# Designing an antibody Fv against ComGF

The target is the competence type IV pilus minor pilin ComGF from Staphylococcus simulans, possibly a single domain of it: PLFKSVKTVNKHMDDASLCHYEFFAQDISREIKHIPIDKINVSNRRITLQEDSKQTAYIFSNRKIYKNINSRGNITLIQDISDFKVTKIDDKYLKVEMTLIENEEKYYKVLYL

The starting antibody Fv is: VH: EVQLVESGGGLVQPGGSLRLSCAASGFTYPIQVMHWVRQAPGKGLEWVGWIDAVIGKTDYADSVKGRFTISADTSKNTAYLQMNSLRAEDTAVYYCAREEGNNTYWGQGTLVTVSS VL: DIQMTQSPSSLSASVGDRVTITCRASQDIYSNLAWYQQKPGKAPKLLIYSADKLQSGVPSRFSGSGSGTDFTLTISSLQPEDFATYYCQQDYEPPYTFGQGTKVEIK

Co-folded model of the target and the binder:
Amino acid sequence: PLFKSVKTVNKHMDDASLCHYEFFAQDISREIKHIPIDKINVSNRRITLQEDSKQTAYIFSNRKIYKNINSRGNITLIQDISDFKVTKIDDKYLKVEMTLIENEEKYYKVLYL
Amino acid sequence: EVQLVESGGGLVQPGGSLRLSCAASGFTYPIQVMHWVRQAPGKGLEWVGWIDAVIGKTDYADSVKGRFTISADTSKNTAYLQMNSLRAEDTAVYYCAREEGNNTYWGQGTLVTVSS
Amino acid sequence: DIQMTQSPSSLSASVGDRVTITCRASQDIYSNLAWYQQKPGKAPKLLIYSADKLQSGVPSRFSGSGSGTDFTLTISSLQPEDFATYYCQQDYEPPYTFGQGTKVEIK
């Protein structure tokens, strides 16, 4: 169902950019899946997931999203992002909005977690 | 209710040292990002530096780099500003500012006076 | 370093006036801009984050606009309690510089 009608108009991202977005979406969805909402700290600059001995952060900086685990190394997950907004909805789930830039075109993406 | 309280300000001679503290209370999460911002009498705001306790990174304004050091003790919810080799131009009210969600919370400020 | 230039440096206006303050960044900062209000003897208070997002508890007469290098804070109908100094700050990359400030005085 998801894959049926996403291809409509002439303003599609190229496959590589879409693949990077989908990797980010899968990665954060996987990490957040079993974490209580009160252990998730959010802002328009970052999402921090607090587990007992593990702290995972997704950090929006310098037009990129980096992943950091326990203050060790930043791994770039996606780049060419002009905007990043995170809203905690009803203390139940997250709405993640981002604007991707490809060939001077803007693509708006929404992810619910 | 969230609160930030700066302490450690005072009068110090040029070349001296001073350590400021910023104690946080009432926040849901341990310290993540803490800024120091100063304001000389009658002047505008000047960003001094920050610590990102999540990734263990600090950065400083050029005017204080090499002389000031920011640290945090996340178990005490407290950030520190160690000021060395103080100069007259460092005279200011020093604020700590903490990011929590999309808000930035500020302490009341503590006055540092560097004078002979 | 990213330089933030505010204008005007000061202004006088009457209660009910529409007030506009501008802030220009020396390079593209996208939407990474905050606006602060500071009253004498008090710490700054965050009004607008991400260029155009109104902080909780801030009256709706305040609004922000702009992206890239040019940003505007607007007070749609100036009130007596809006007598203050206003600062923009870029939060795109360190050092997170402030504008020089704009002092708003009530006539």
């Amino acid at each position: 169902p998801l894959f049926k009608s996403v291809k409509t108009v002439n303003k599609h991202m190229d496959d590589a950019s879409l693949c990077h977005y989908e990797f980010f979406a899968q990665d954060i969805s996987r990490e957040i899946k079993h974490i209580p909402i009160d252990k998730i700290n959010v802002s328009n600059r970052r999402i921090t997931l607090q587990e007992d001995s593990k702290q995972t952060a997704y950090i929006f900086s310098n037009r990129k999203i980096y992943k950091n685990i326990n203050s060790r190394g930043n791994i770039t997950l996606i780049q060419d992002i002009s905007d990043f907004k995170v809203t905690k909805i009803d203390d139940k789930y997250l709405k993640v909005e981002m604007t991707l830039i490809e060939n001077e075109e803007k693509y708006y993406k929404v992810l619910y977690l | 209710e969230v609160q930030l309280v700066e302490s450690g300000g005072g009068l110090v001679q040029p070349g001296g040292s001073l350590r400021l503290s910023c104690a946080a209370s009432g926040f849901t999460y341990p310290i993540q990002v803490m800024h120091w911002v100063r304001q000389a009498p009658g002047k505008g705001l000047e960003w001094v530096g920050w610590i990102d306790a999540v990734i263990g990174k600090t950065d400083y304004a050029d005017s204080v780099k090499g002389r000031f050091t920011i640290s945090a003790d996340t178990s005490k919810n407290t950030a520190y500003l160690q000021m060395n080799s103080l100069r007259a131009e460092d005279t200011a009210v020093y604020y700590c500012a903490r990011e929590e969600g999309n808000n930035t919370y500020w302490g009341q400020g503590t006055l540092v006076t560097v004078s002979s | 370093d990213i330089q933030m230039t505010q204008s005007p440096s000061s202004l006088s206006a009457s209660v009910g006036d529409r007030v506009t303050i501008t802030c220009r960044a020396s390079q593209d900062i996208y939407s990474n801009l905050a606006w602060y209000q500071q009253k004498p003897g008090k710490a700054p208070k965050l009004l607008i984050y991400s260029a155009d997002k109104l902080q909780s508890g801030v009256p709706s007469r305040f609004s922000g606009s702009g992206s890239g290098t040019d940003f505007t804070l607007t007070i749609s109908s100036l009130q007596p309690e809006d007598f203050a100094t206003y600062y923009c700050q870029q939060d795109y990359e360190p050092p997170y510089t402030f504008g020089q400030g704009t002092k708003v005085e009530i006539k």

At the outset, the heavy chain meets target residues from Ile40 to Arg46 and reaches Gln55, Asn68 and Ser71, while the light chain touches the target's Arg45, Asn62 and Arg63. The site is largely polar and rich in arginine. Numbering runs sequentially along each chain, without an antibody numbering scheme. Antibody residues are labelled heavy-chain or light-chain, and unlabelled residues are the target's.

All structures and outcomes here are computed, and none has been checked by experiment.

## 1. Heavy-chain V54Y and light-chain Y96F

This mutant ranks worse than the starting design. Heavy-chain Val54 in CDR-H2 had packed against Gln55 and made a backbone hydrogen bond to Ser71, while light-chain Tyr96 only grazed Arg45. Tyrosine may be too bulky in the valine's place, but no reliable pose emerges to show it.

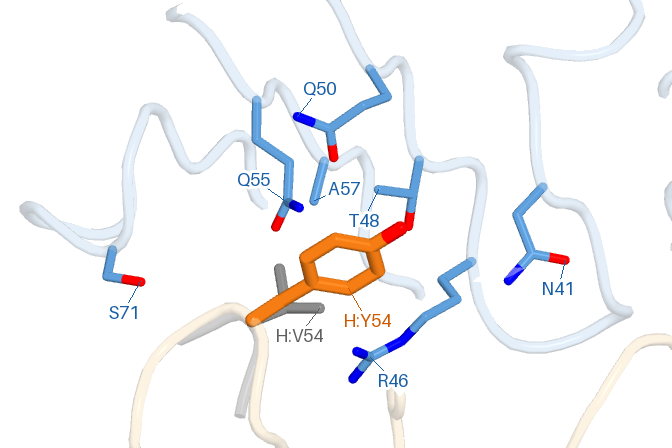
Heavy-chain V54Y is laid onto the earlier pose near Gln55 and Ser71, with the old side chain gray, the new one orange and target residues blue. Each close-up shows one of several predicted models, with close polar atoms joined by dashes; the text goes by what most predictions agree on, which may be fewer bonds.

## 2. Heavy-chain E100T/G101Q

Computed binding goes down. In CDR-H3, heavy-chain Gln101 packs on Val42 and forms a backbone hydrogen bond with it, where glycine hardly touched; heavy-chain Thr100 adds little. The pose shifts, bringing light-chain bonds to Arg63 and Asp83 but costing heavy-chain Tyr29 its hold on Ile40 and Lys88, apparently a poor trade.

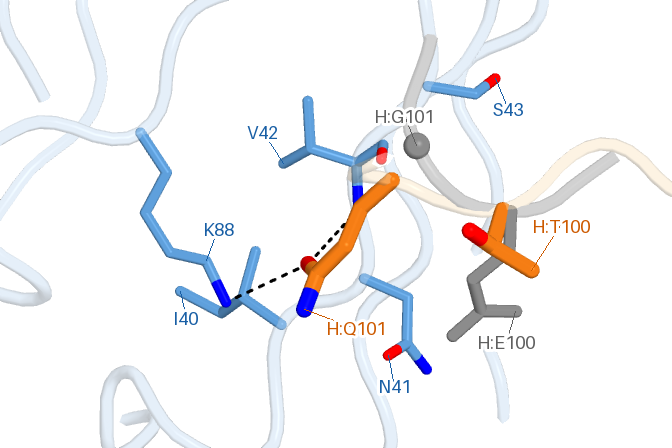
Heavy-chain E100T/G101Q is shown with Asn41, Val42 and Ser43.

## 3. Heavy-chain Y29T and light-chain Y92F

Predicted affinity is about the same, and neither change is kept. Heavy-chain Thr29 gives up the tyrosine's hydrogen bonds to Ile40 and Lys88, and light-chain Phe92 loses the bond to Asn62. Heavy-chain Gln32 also releases Asn41. These contacts seem dispensable in this pose.

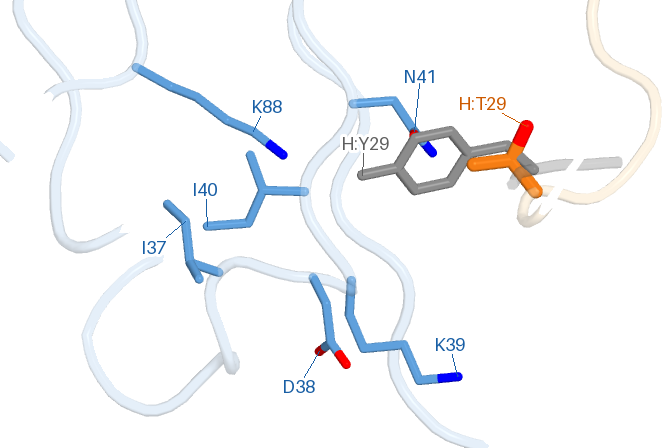
Heavy-chain Y29T is shown with Ile40, Asn41 and Lys88.

## 4. Heavy-chain Q32E and light-chain S31D

Predicted affinity falls sharply, and the model cannot place the antibody with confidence. Heavy-chain Gln32 had hydrogen-bonded to Asn41 and packed on Thr48, whereas light-chain Ser31 had no stable contact. Both changes add negative charge, but the contacts do not reveal which is responsible.

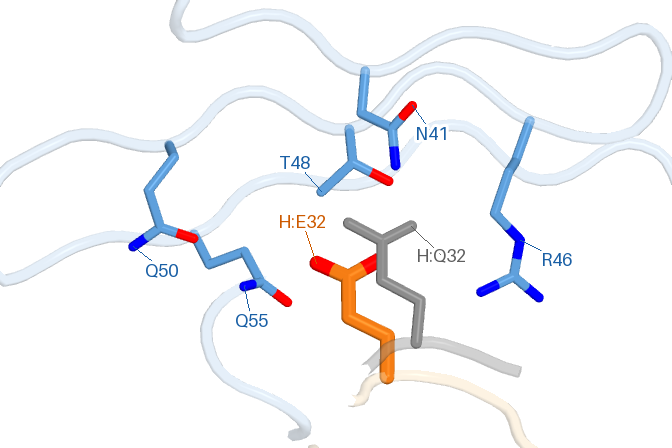
Heavy-chain Q32E is laid onto the earlier pose near Asn41, Arg46 and Thr48.

## 5. Heavy-chain Y29R and light-chain N32W

The mutant ranks better and becomes the best design so far. Light-chain Asn32 in CDR-L1 had no lasting contact, but tryptophan packs against Asn44, Arg45 and Phe60 and hydrogen-bonds to Asp83. Its broad ring and NH group suit such a mixed surface, a plausible source of the gain.

Heavy-chain Arg29 drops the tyrosine's contacts, and the pose moves. Heavy-chain Val54 leaves Gln55 and Ser71, heavy-chain Ile55 reaches Asn74, and light-chain Asp28 forms a salt bridge with Lys106.

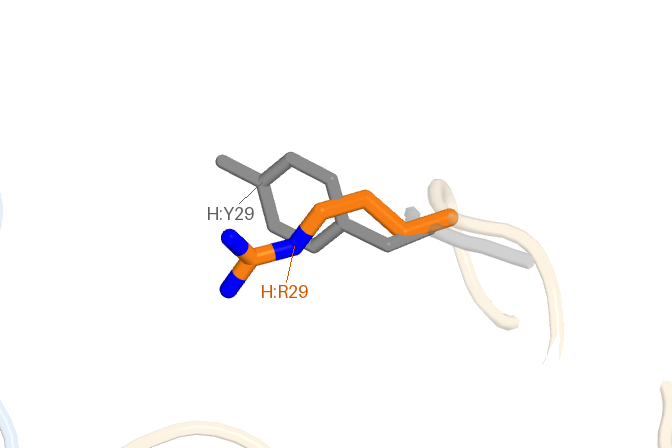
Heavy-chain Y29R is shown with the old binder laid onto the new pose and no target residue close enough to draw.

## 6. Heavy-chain Q32E/I55L and light-chain W32N

Computed binding holds roughly level, so the best design so far stands. Heavy-chain Glu32 forms a salt bridge with Arg46, which glutamine only brushed, and heavy-chain Leu55 adds packing on Ile59. Light-chain Asn32 still bonds to Asp83 but lacks the ring's packing, and light-chain Tyr30 loses Ser82, Asp83 and Lys106. Gains and losses may cancel.

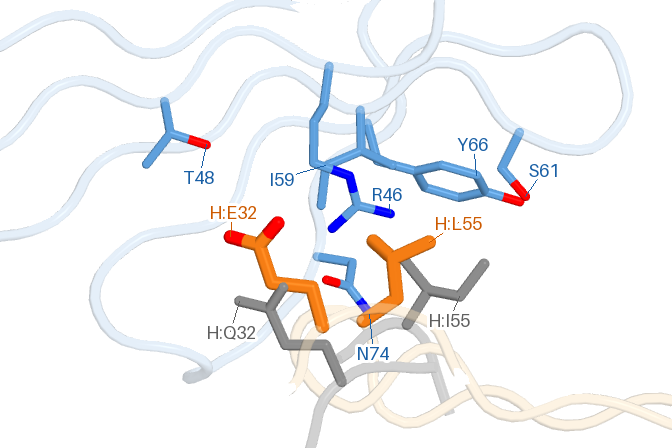
Heavy-chain Q32E/I55L is shown with Arg46, Ile59, Tyr66 and Asn74.

## 7. Light-chain Y49K/Y92F

Predicted affinity is lower. Framework position 49 makes no steady contact with either side chain. Light-chain Phe92 packs on Arg63 and Ser82 but loses the tyrosine's hydrogen bond to the Ser82 backbone, and light-chain Tyr30 loses its bonds to Ser82 and Lys106. The hydroxyl may matter more here than in the starting pose.

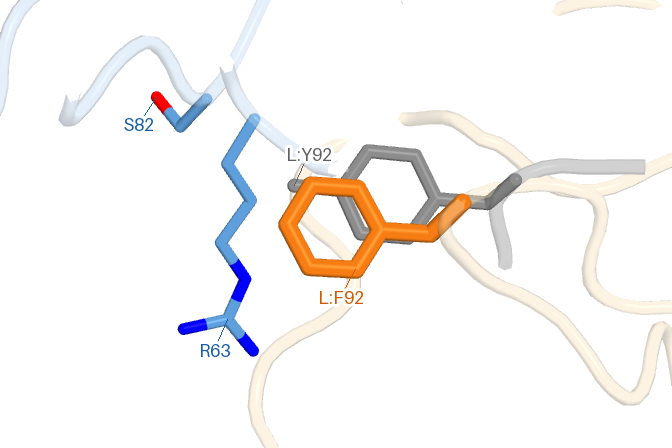
Light-chain Y92F is shown with Arg63 and Ser82.

## 8. Heavy-chain Q32E/I55L and light-chain D91L

Predicted affinity rises, and all three changes are carried forward. Heavy-chain Glu32 rests against Arg46, while heavy-chain Leu55 packs on Ile59 and Tyr66, a good match for a hydrophobic side chain. Light-chain Leu91 keeps the aspartate's backbone bond to Arg45, and light-chain Tyr96 gains a hydrogen bond to that arginine. Relative to mutant 6, the advantage could come from light-chain Leu91, the retained light-chain Trp32 or both.

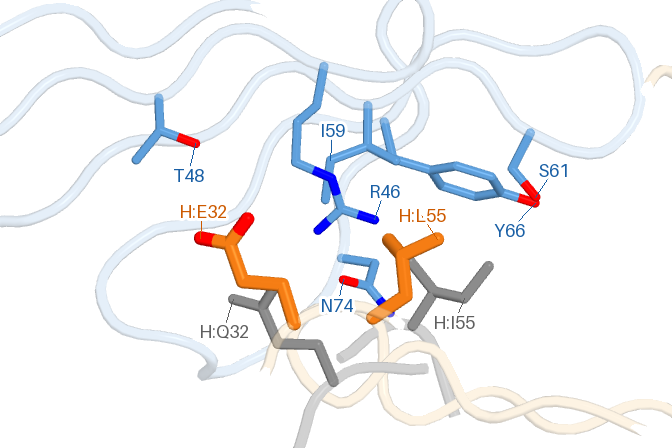
Heavy-chain Q32E/I55L appears beside Arg46, Ile59, Tyr66 and Asn74.

## 9. Heavy-chain E99L and light-chain Q27R/Y92R

This mutant is predicted to bind far more weakly. Heavy-chain Leu99 still packs on Arg45 but cannot replace the glutamate's salt bridge. Light-chain Arg92 gives up Ser82 and puts positive charge beside Arg63, while light-chain Arg27 finds no partner. The pose shifts, and heavy-chain Asp52 loses its salt bridge to Arg46. Charge mismatch is a likely cause.

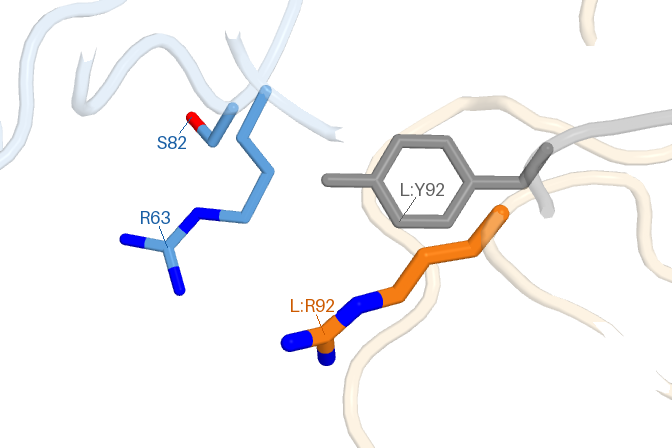
Light-chain Y92R is shown with Arg63 and Ser82.

## 10. Light-chain W32I/S50R/Y96S

Computed binding goes down steeply, with no dependable pose. The changes remove the tryptophan lying against Phe60, the serine bonded to Asn44 and the tyrosine bonded to Arg45. They also add positive charge to an already basic site. Any of these could contribute.

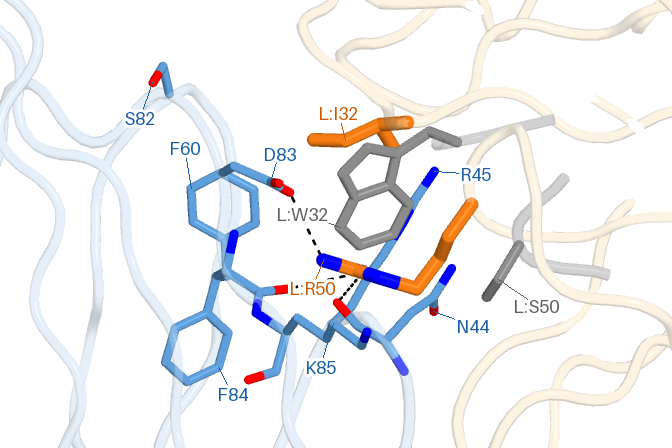
Light-chain W32I/S50R is shown with Asn44, Arg45, Phe60 and Asp83.

## 11. Heavy-chain V54A/L55E and light-chain W32H

The result ranks far worse. Heavy-chain Ala54 makes backbone bonds to Asn68 and Ser71 but loses the valine's packing. Heavy-chain Glu55 gains a hydrogen bond to Ser61 while giving up Tyr66 and Asn74. Light-chain His32 keeps only the bond to Asp83. Polar contacts apparently cannot make up for so much lost packing.

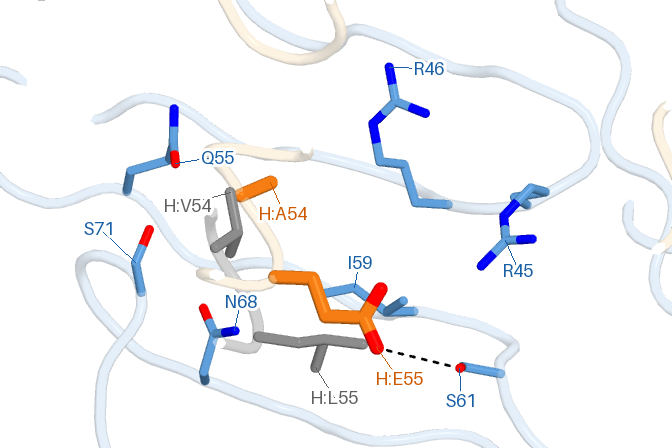
Heavy-chain V54A/L55E is shown with Ile59, Ser61, Asn68 and Ser71.

## 12. Heavy-chain E32D and light-chain S50I

Predicted affinity is much lower, and the pose is uncertain. Aspartate is one carbon shorter than the glutamate that lay against Arg46, and isoleucine cannot make the serine's side-chain hydrogen bond to Asn44. The two effects cannot be separated.

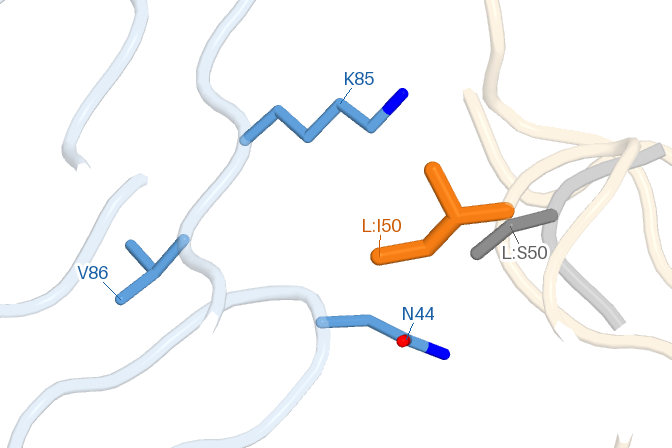
Light-chain S50I is shown with Asn44, Lys85 and Val86.

## 13. Heavy-chain E32D and light-chain Y92V

This pair ranks far worse and yields no trustworthy pose. Valine lacks the ring and hydroxyl of light-chain Tyr92, which packed on and bonded to Ser82. Sharing E32D with mutant 12 casts suspicion on the shorter acid, though each mutant also replaces a hydrogen-bonding residue.

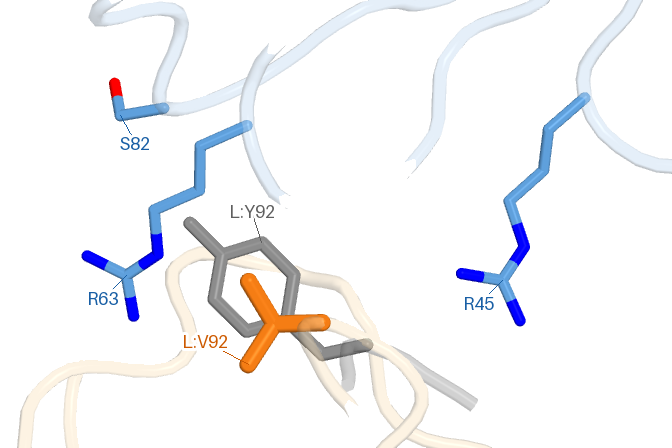
Light-chain Y92V is shown with Arg45, Arg63 and Ser82.

## 14. Heavy-chain A53T/V54S

The mutant is predicted to bind more tightly and is now the best design so far. Heavy-chain Ser54 gives up the valine's packing on Ile59 and Asn68 but adds a side-chain hydrogen bond to Asn68 alongside the backbone one. The alanine in mutant 11 had no hydroxyl to offer. Heavy-chain Thr53 only skims Ser71, so the serine is the likelier contributor, although it is not tested alone.

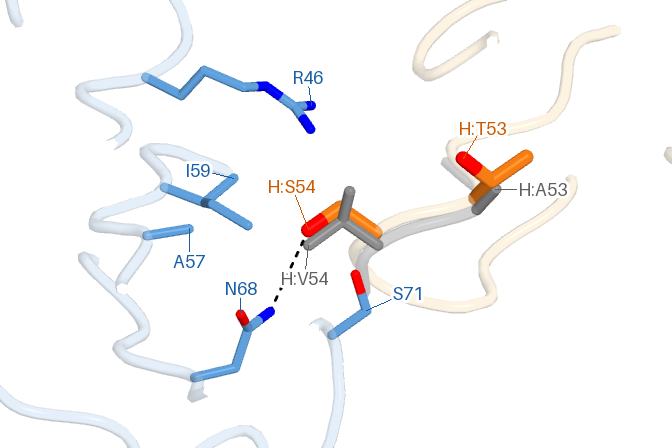
Heavy-chain A53T/V54S is shown with Ile59, Asn68 and Ser71.

## 15. Light-chain W32Q/E93Q

Predicted affinity falls. Light-chain Gln32 touches Phe60 and bonds to the Ser82 backbone but loses Asn44, Arg45 and Asp83. Light-chain Gln93 offers Arg63 a neutral hydrogen bond in place of a salt bridge. Light-chain Tyr30 and light-chain Leu91 lose hydrogen bonds too, suggesting that these neighboring contacts support one another.

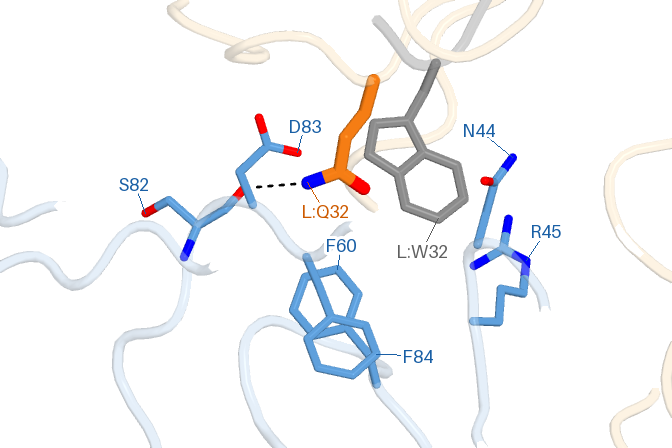
Light-chain W32Q is shown with Asn44, Arg45, Phe60, Ser82 and Asp83.

## 16. Heavy-chain S54N/L55Y and light-chain Y30L

Computed binding drops a long way, and no convincing pose remains. Both heavy-chain side chains grow, which may crowd the fit against Ile59, Tyr66 and Asn68. Light-chain Leu30 cannot reproduce the tyrosine's hydrogen bonding to Ser82 and Lys106.

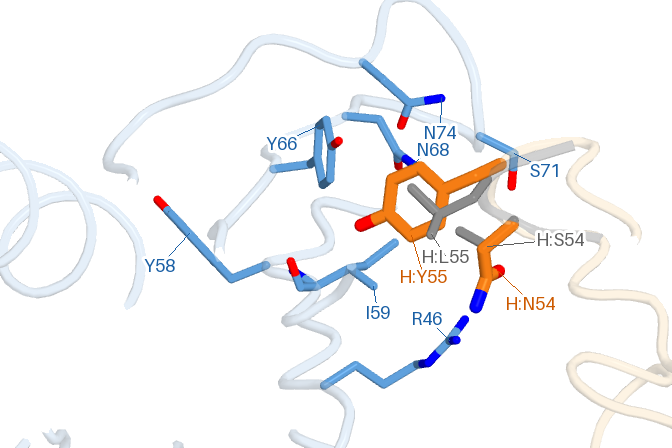
Heavy-chain S54N/L55Y is laid onto the earlier pose near Ile59, Tyr66 and Asn68.

## 17. Heavy-chain W50Y/G101S

The mutant ranks worse. Heavy-chain Trp50 had packed on Arg45, whereas the smaller tyrosine merely brushes Ser61, and light-chain Tyr96 loses its bond to Arg45. Heavy-chain Ser101, like the glycine, makes only glancing contact. Poorer enclosure of Arg45 is the most apparent explanation.

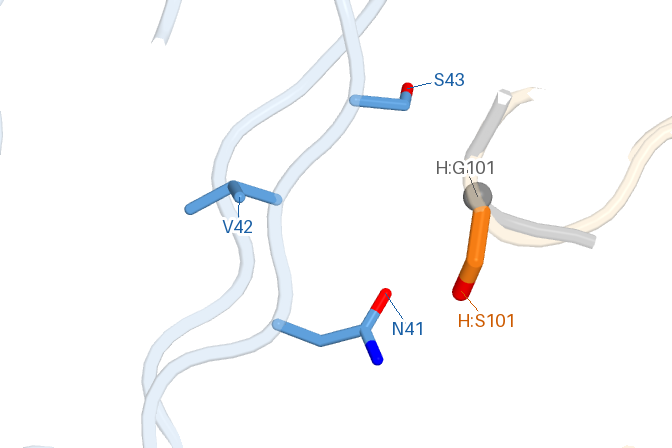
Heavy-chain G101S is shown with Asn41, Val42 and Ser43.

## The final design

The overall best is mutant 14, which carries heavy-chain Y29R/Q32E/A53T/V54S/I55L and light-chain N32W/D91L. It ranks far better than the start and has a confidently predicted interface.

Its sequence is: VH: EVQLVESGGGLVQPGGSLRLSCAASGFTRPIEVMHWVRQAPGKGLEWVGWIDTSLGKTDYADSVKGRFTISADTSKNTAYLQMNSLRAEDTAVYYCAREEGNNTYWGQGTLVTVSS VL: DIQMTQSPSSLSASVGDRVTITCRASQDIYSWLAWYQQKPGKAPKLLIYSADKLQSGVPSRFSGSGSGTDFTLTISSLQPEDFATYYCQQLYEPPYTFGQGTKVEIK

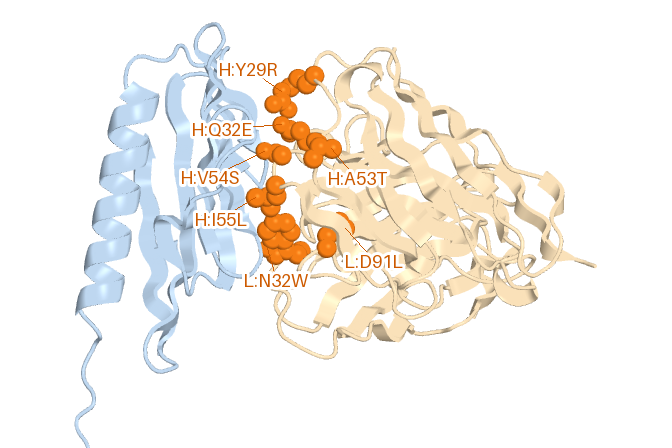
The final complex shows the target in pale blue, the binder in pale orange and side chains that differ from the start as orange spheres.

## What the target wants

The predictions favor surrounding Arg45 with aromatic rings and an acid. Heavy-chain Trp50 and light-chain Trp32 pack against it, heavy-chain Glu99 pairs with its charge, and light-chain Tyr96 and the backbone of light-chain Leu91 hydrogen-bond to it. Further acids meet the other basic residues: heavy-chain Asp52 at Arg46, light-chain Glu93 at Arg63 and light-chain Asp28 at Lys106.

Around Ser82 and Asp83, the favored side chains are rings that also hydrogen-bond, namely light-chain Tyr30, Trp32 and Tyr92. Small hydroxyl-bearing residues suit the asparagines, with light-chain Ser50 at Asn44 and heavy-chain Ser54 at Asn68. Ile59 and Tyr66 are best served by a medium-sized hydrophobic residue such as heavy-chain Leu55.

The predictions argue against positive charge beside Arg63, bulky residues at heavy-chain position 54, shortening heavy-chain Glu32, and shrinking the tryptophans or removing the salt bridges. Because every mutant combines changes, the evidence is stronger for these overall patterns than for any single residue.